Researcher: The target is the Rap1a immunity protein domain-containing protein from Pseudooceanicola: MCLRYGICGALLTAALALPASAGSRVYAGDEAAALRCAAEFSYSAHVLSRQGLMSDHHRQVATKTTYYLLEHHVSGSFEDKLGAYEGVLAGMPLDDPDRVRASVLRMAECEKRFLQQRP

The starting nanobody, numbered sequentially, is: QVQLQESGGGLVQAGGSLRLSCAASGSIPSDGITGWYRQAPGKQRELLASIASGGGTIYADSVKDRFTISRDNAKNTVYLQINSLKPEDTAVYYCNSLARGRGFSTAEYWGQGTQVTVSS

The two are predicted to dock like this:
């Protein structure tokens, strides 16, 4: 499941664990939003970079942003976070060009909500 | 602000071709993405093709064999060549620009649209 997007695998390859039943925790509120955004940055880095729609710089920053959100905005064990994050990714279509293009706007929304990068 | 102006629409017989143009009046940042959409009466707007400033492209499966998106950076213009036109291609065609700066801040701009009408 994680390897579907490749990017999730890069984030998690150090563990190399087979998540037969990795984390089943259900998140709500701001933590669910952070999980959706962490997945969005990972999804966007994968699908946009493969199509030449994202620079290498933004791809690297998006990947780091996924990690940041999971560490600082989602509570629980690594296993719980992994399971919830992978569940969100599984719902993201790889073959819908409109959804792929819309990911640019979704990353902007996520940055505004969680990252506060500009005065 | 970026403003977008479409041109090149009109009435064309089935089997014909048109080249639509989307000219931008402002500077699009280096990580910008421009796309073409269409909307037929009573239908949702649908993405047809996108092109990034670096040249990467995507196409909707429904049109990838007949439509070609391209960019002329010197003219700050994105084109959509639409070939082998069918009556079901009749719609208002819109260009859209996603202008992204540093970080993930993104502005979205829409043109006013250009009508394409394909007669049988």
């Amino acid at each position: 499941m994680c390897l579907r997007y490749g990017i999730c695998g890069a984030l998690l390859t150090a563990a190399l664990a087979l998540p037969a039943s990795a984390g089943s925790r259900v998140y709500a509120g701001d933590e669910a939003a952070a999980l959706r955004c962490a997945a969005e940055f990972s999804y966007s880095a994968h699908v946009l970079s493969r199509q030449g729609l994202m620079s290498d710089h933004h791809r690297q920053v998006a990947t780091k942003t996924t990690y940041y959100l999971l560490e600082h905005h989602v509570s629980g064990s690594f296993e719980d976070k992994l399971g919830a994050y992978e569940g969100v990714l599984a719902g993201m279509p790889l073959d819908d060009p409109d959804r792929v293009r819309a990911s640019v706007l979704r990353m902007a929304e996520c940055e505004k909500r969680f990252l506060q990068q500009r005065p | 602000q970026v403003q977008l102006q479409e041109s090149g629409g009109g009435l064309v017989q089935a089997g014909g071709s048109l080249r639509l143009s989307c000219a931008a009046s402002g500077s699009i940042p280096s990580d910008g993405i421009t796309g073409w959409y269409r909307q037929a009466p009573g239908k949702q707007r649908e993405l047809l093709a996108s092109i990034a400033s670096g040249g990467g492209t995507i196409y909707a499966d429904s049109v990838k064999d007949r439509f070609t998106i391209s960019r002329d950076n010197a003219k700050n213009t994105v084109y959509l060549q639409i070939n082998s036109l069918k009556p079901e291609d009749t719609a208002v065609y819109y260009c859209n620009s996603l202008a992204r700066g540093r970080g993930f801040s993104t502005a979205e701009y829409w043109g006013q649209g250009t009508q394409v009408t394909v007669s049988s």

Modeller: All structures and effects on binding here are computed predictions, not laboratory measurements.

Researcher: The first step is p.Ile58Gln + p.Leu98Trp in the nanobody. What happens?

Modeller: It is predicted to bind far worse. In the parent, CDR2's Ile58 rests against target Gln51, Leu53 and Pro97, and CDR3's Leu98 against target Arg101, Val104 and Leu105. Added polarity or bulk may upset these largely greasy contacts, but the variant has no reliable pose to check.

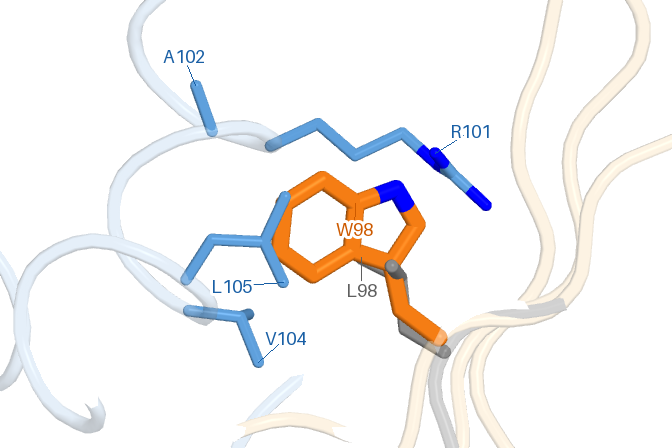
The p.Leu98Trp change overlaid on the parent's pose near target Arg101, Val104 and Leu105, with the old side chain gray, the new orange and target residues blue. Only one of the repeated predictions is pictured each time, with dashes for its possible hydrogen bonds; only those that persist from model to model count as bonds in the text.

Researcher: What about p.Asp31Tyr in CDR1?

Modeller: That is predicted to impair binding severely. Asp31 only grazes target His58, and the tyrosine variant cannot be placed with confidence. So light a contact doesn't explain the loss.

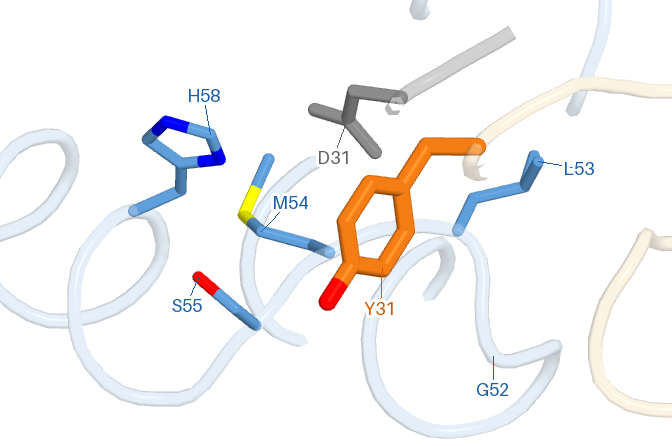
The p.Asp31Tyr change near target Ser55 and His58.

Researcher: And p.Gly56Trp + p.Asn96Glu?

Modeller: The pair underperforms badly in silico. CDR2's Gly56 skims target Gln51, Gly52 and Leu53, while CDR3's Asn96 hydrogen-bonds to target Arg101. Tryptophan may crowd the target loop, or glutamate disturb that bonding; no dependable pose emerges.

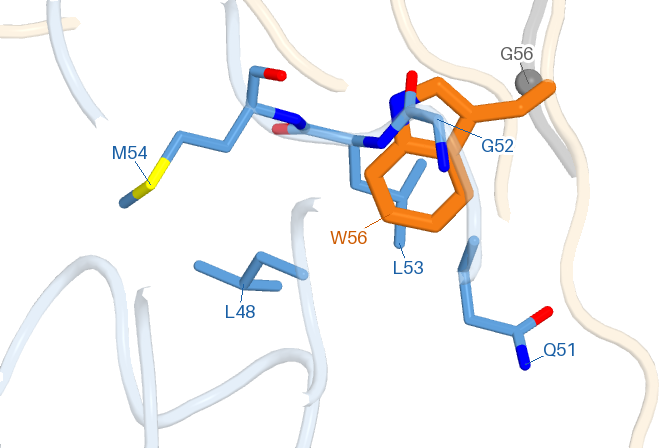
The p.Gly56Trp change overlaid on the parent's pose near target Gln51, Gly52 and Leu53.

Researcher: How does p.Leu98Lys + p.Phe104Leu fare?

Modeller: It is predicted to be very harmful, and its placement is uncertain. The parent's Phe104, in CDR3, nestles among target Phe41, His58, Val61, Ala62, Met107 and Glu111, with a backbone hydrogen bond to Glu111. Leucine may underfill that pocket, while Lys98 could bring positive charge beside target Arg101.

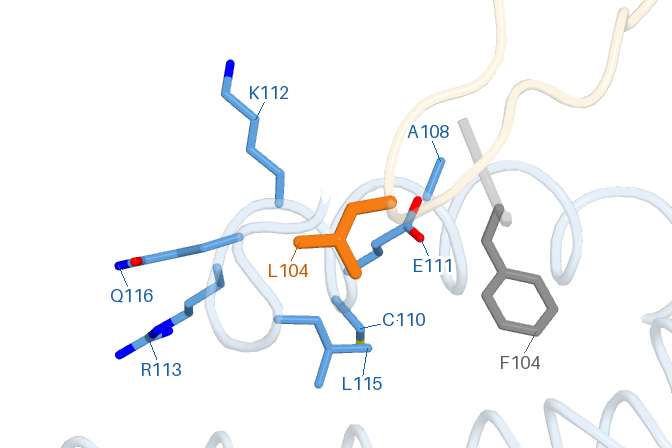
The p.Phe104Leu change overlaid on the parent's pose near target Ala108, Glu111 and Leu115.

Researcher: What does p.Ala52His + p.Arg102Asn do?

Modeller: It is predicted to improve binding and becomes the parent. CDR2's Ala52 meets only target Leu53, whereas histidine also reaches target Gly52. In CDR3, Arg102 has no consistent partner, and asparagine just brushes target Glu111. Elsewhere, binder Arg100 gains contact with target His58, and binder Ile33 loses its backbone hydrogen bond to target Arg101. Fuller coverage of the target loop may help, though neither change appears alone.

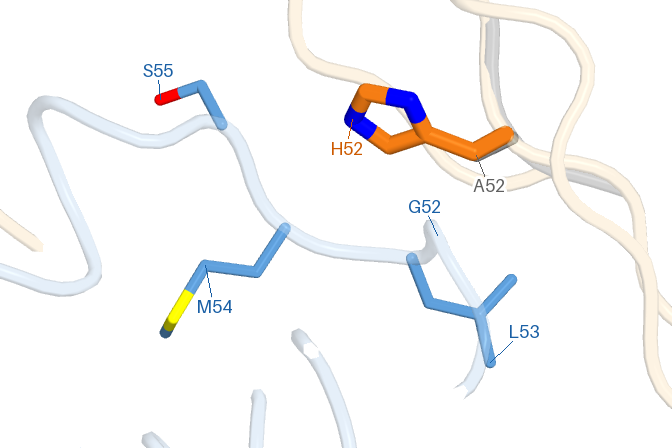
The p.Ala52His change beside target Gly52, Leu53, Met54 and Ser55.

Researcher: And p.Arg100Phe in CDR3?

Modeller: This outperforms the parent in silico and is carried forward. Arginine lies against target His58; phenylalanine keeps that contact and adds target Val104. An uncharged ring probably suits the space between a histidine and a valine. Binder His52 also reaches target Ser55, although binder Ser105 loses its backbone hydrogen bond to target Glu111.

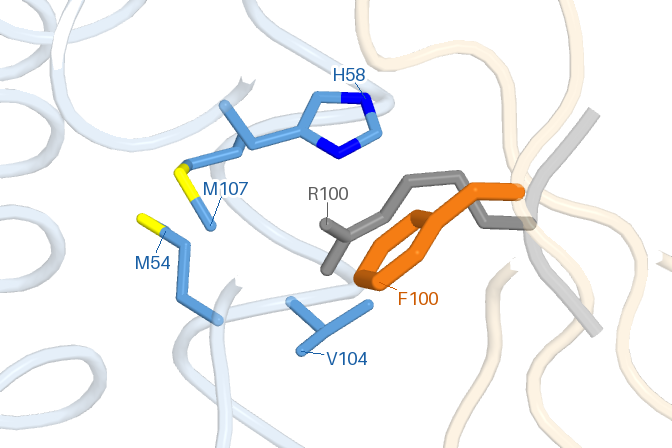
The p.Arg100Phe change with target His58 and Val104.

Researcher: What comes of p.Asp31Tyr + p.Ile58Gln?

Modeller: Binding is predicted to be much worse, with no trustworthy pose. Binder Asp31 now hydrogen-bonds to target His58, and binder Ile58 leans on target Gln51 and Leu53. The pair puts both interactions at risk, and the tyrosine is already unfavorable alone in the starting design.

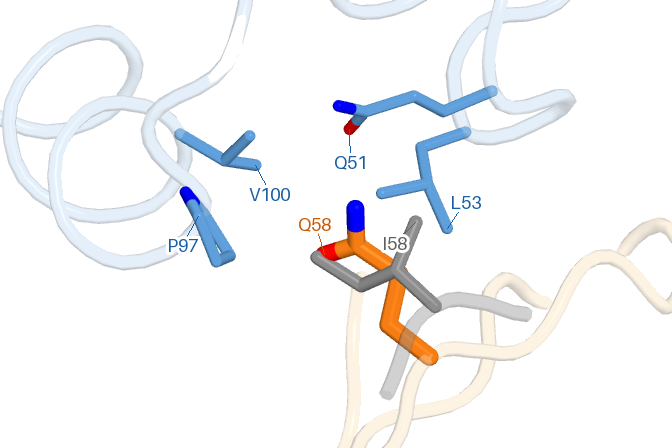
The p.Ile58Gln change near target Gln51, Leu53 and Pro97.

Researcher: What about p.Leu98Glu by itself?

Modeller: It is predicted to be highly harmful, leaving the binding position unresolved. Leu98 sits against target Arg101 and Val104. Glutamate might seem a natural partner for arginine, but the site apparently needs leucine's nonpolar shape more than an opposite charge.

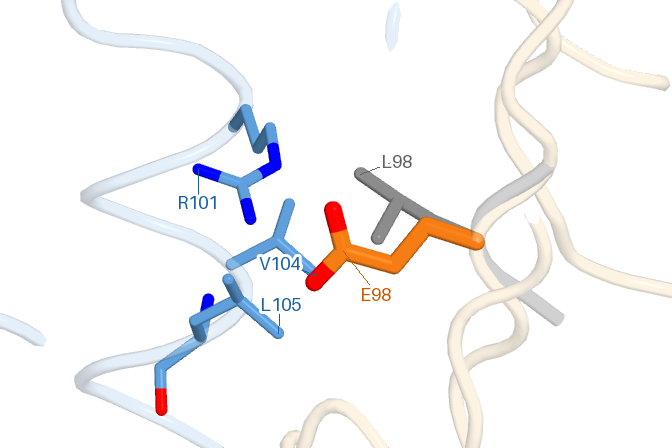
The p.Leu98Glu change overlaid on the parent's pose near target Arg101, Val104 and Leu105.

Researcher: And p.Ser105Asn + p.Thr106Ile, both in CDR3?

Modeller: This design is predicted to bind better, so it is the new parent. Asparagine, like serine, scarcely meets target Glu111. Isoleucine keeps threonine's contact with target Val104 and adds Ala108, plausibly because a larger hydrocarbon suits that helix face. Binder Gly101 also gains a backbone hydrogen bond to target His58. The two changes' contributions can't be separated.

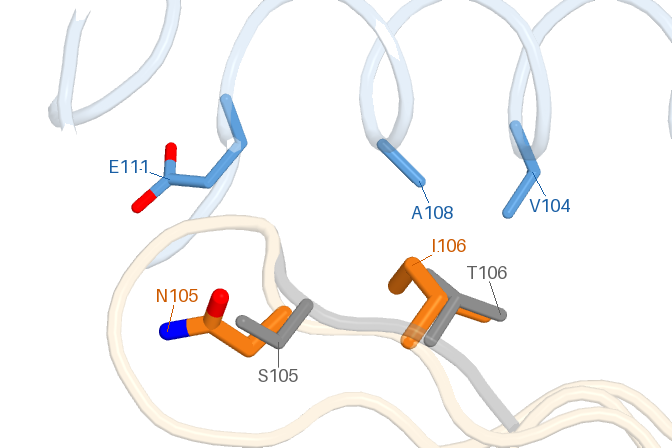
The p.Ser105Asn + p.Thr106Ile changes beside target Val104, Ala108 and Glu111.

Researcher: How about p.Ile58Gly + p.Phe104Asp?

Modeller: They are predicted to impair binding greatly, and no firm pose results. Glycine removes the side chain that meets target Gln51 and Leu53. Aspartate swaps the ring for a negative charge, probably a poor match for a mostly hydrophobic pocket bordered by target Glu111.

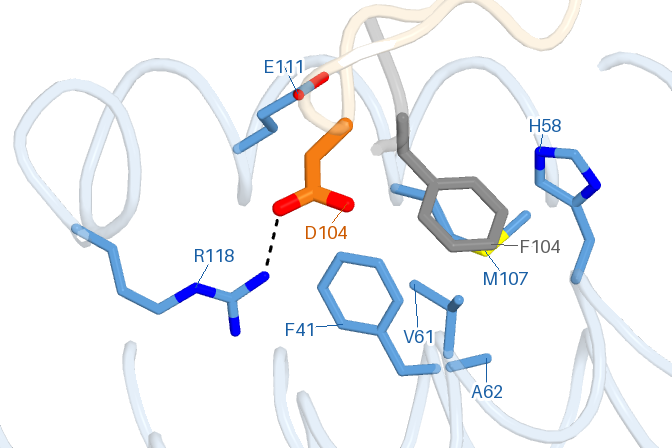
The p.Phe104Asp change near target Phe41, Val61, Met107 and Glu111.

Researcher: And p.Thr57Tyr + p.Phe104Ile?

Modeller: The variant underperforms in silico. At CDR2 position 57, either residue only skirts target Gln51 and Leu53. Ile104 retains target Phe41, His58, Val61 and Met107, but loses Met54, Ala62 and Glu111, including the backbone hydrogen bond. Hydrophobicity without the ring's reach seems insufficient, though the tyrosine may contribute.

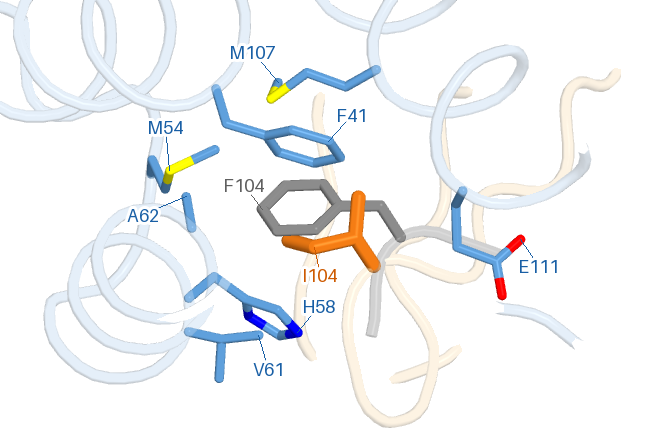
The p.Phe104Ile change among target Phe41, His58, Val61 and Met107.

Researcher: What follows from p.Ile58Leu + p.Leu98Ser?

Modeller: It is predicted to bind far worse. Binder Leu58 preserves the contacts with target Gln51 and Leu53, but Ser98 loses target Arg101 and hardly reaches Val104. That suggests the small, polar serine is the main cost.

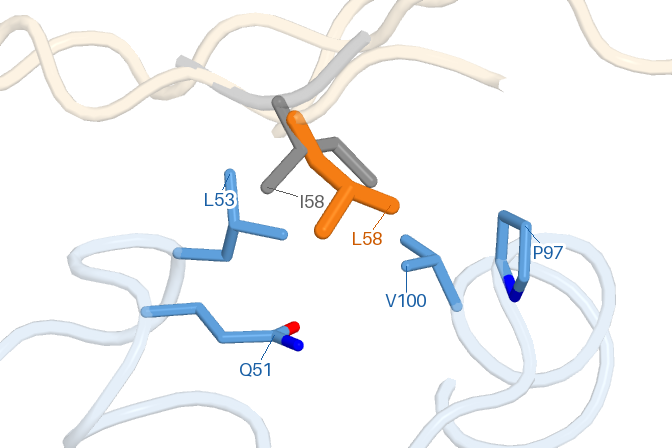
The p.Ile58Leu change beside target Gln51 and Leu53.

Researcher: And p.His52Phe + p.Ile58Val?

Modeller: Together they are predicted to be very harmful. His52 spans target Leu53, Met54 and Ser55; phenylalanine keeps only Leu53 and picks up Val100. Binder Val58 trades target Gln51 and Leu53 for Pro97, and binder Gly101 loses its hydrogen bond. CDR2 appears to slip off the target loop, through either change or both.

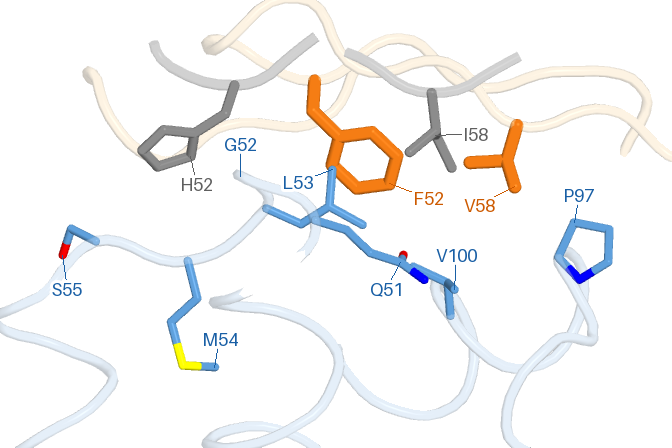
The p.His52Phe + p.Ile58Val changes near target Leu53, Ser55, Pro97 and Val100.

Researcher: What about p.Asn96Ile + p.Phe104His?

Modeller: In silico it underperforms by a wide margin, with no credible pose. Asn96 by now only brushes target Arg101, while Phe104 fills its pocket. Histidine keeps a ring but may be too small and polar there; the isoleucine's share is unknown.

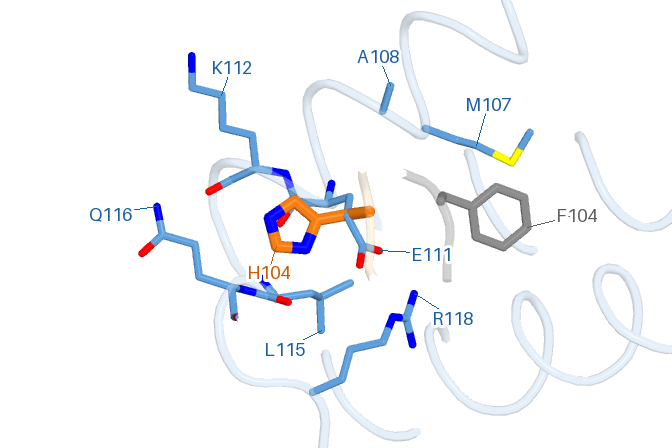
The p.Phe104His change overlaid on the parent's pose near target Met107, Ala108 and Glu111.

Researcher: How does p.Asp31Tyr + p.Ile58Met compare?

Modeller: It is predicted to impair binding sharply. Met58 keeps target Gln51 and Leu53 and adds Pro97. Tyr31, however, finds no lasting partner, whereas Asp31 hydrogen-bonds to target Ser55 and His58. Binder His52 also loses target Ser55, and binder Gly101 its bond to target His58. This polar edge seems to prefer the compact aspartate.

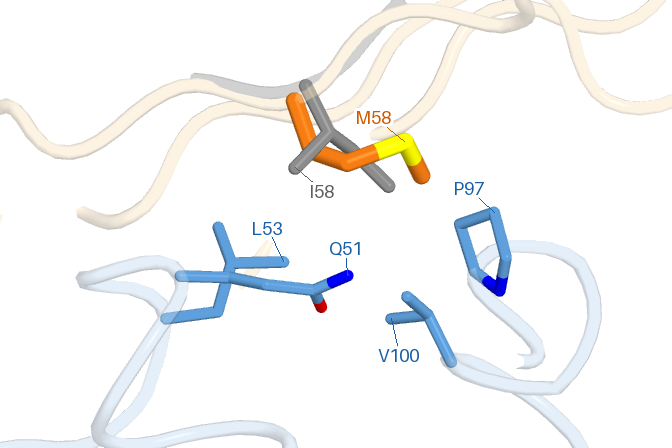
The p.Ile58Met change beside target Gln51, Leu53 and Pro97.

Researcher: And p.Ile51Phe + p.Phe104Asp?

Modeller: Much worse binding is predicted, and the pose is unreliable. CDR2's Ile51 has only glancing contact with target Leu53. Aspartate again replaces the pocket-filling ring, which could account for the loss, so little can be concluded about position 51.

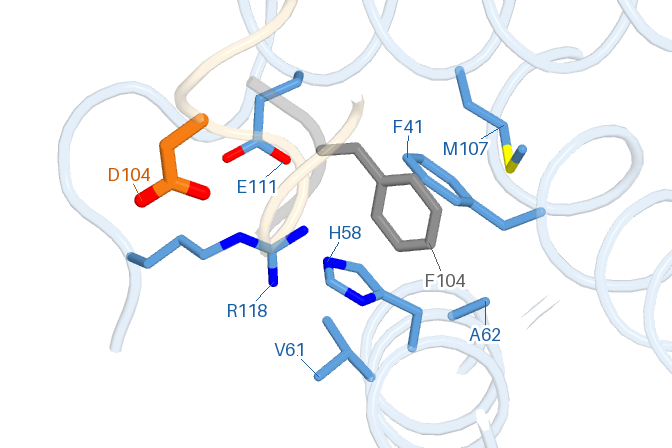
The p.Phe104Asp change overlaid on the parent's pose near target Phe41, Val61, Met107 and Glu111.

Researcher: What does p.Ile106Met do?

Modeller: It is predicted to bind worse. Methionine keeps target Val104 and Ala108 and even adds Leu105, so the contacts don't explain the result. Perhaps branched isoleucine holds the loop more firmly than flexible methionine.

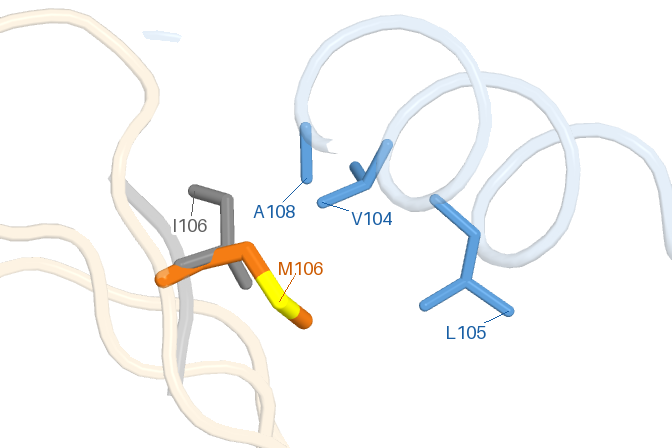
The p.Ile106Met change beside target Val104, Leu105 and Ala108.

Researcher: And p.Gly103Ser + p.Phe104Ala?

Modeller: That is predicted to be severely harmful. Ser103 lacks glycine's backbone hydrogen bond to target His58, and Ala104 retains only target Glu111, without the hydrogen bond. The tip of CDR3 probably loses its anchor, though the blame can't be divided.

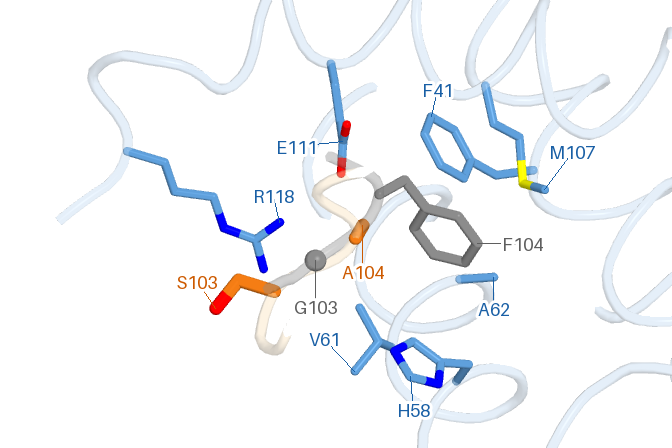
The p.Gly103Ser + p.Phe104Ala changes near target Phe41, His58 and Glu111.

Researcher: Which design comes out best?

Modeller: The one carrying p.Ala52His + p.Arg100Phe + p.Arg102Asn + p.Ser105Asn + p.Thr106Ile. It is predicted to bind far better than the start, with a confidently modelled interface: QVQLQESGGGLVQAGGSLRLSCAASGSIPSDGITGWYRQAPGKQRELLASIHSGGGTIYADSVKDRFTISRDNAKNTVYLQINSLKPEDTAVYYCNSLAFGNGFNIAEYWGQGTQVTVSS

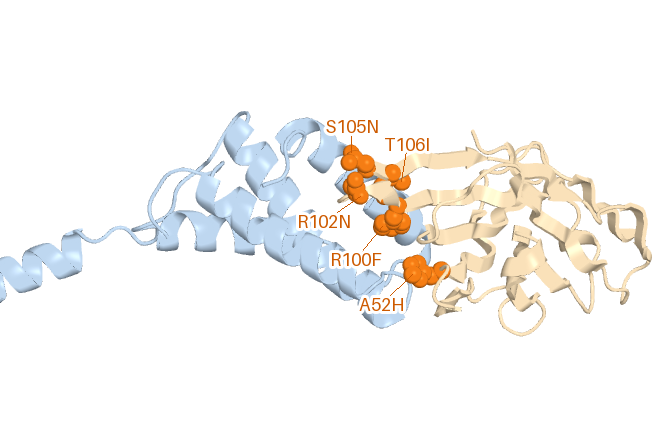
The final complex, with the target pale blue, the binder pale orange and side chains that differ from the start as orange spheres.

Researcher: What does this target want from a binder?

Modeller: The predictions favor a hydrophobic CDR3: Phe104 in the pocket lined by target Phe41, Val61 and Met107, with Leu98, Phe100 and Ile106 around target Val104. The backbones of binder Gly101 and Gly103 hydrogen-bond to target His58, and binder Glu108 forms a salt bridge with target Arg101. Along the target loop around Leu53, they favor binder His52 and Ile58, with Asp31 bonding to target Ser55 and His58.

They disfavor tyrosine at binder position 31, glutamate at 98 and methionine at 106. Every other replacement of binder Leu98, and every one of Ile58 or Phe104, also fares worse, though always alongside a second change, so the evidence on those substitutions is less direct.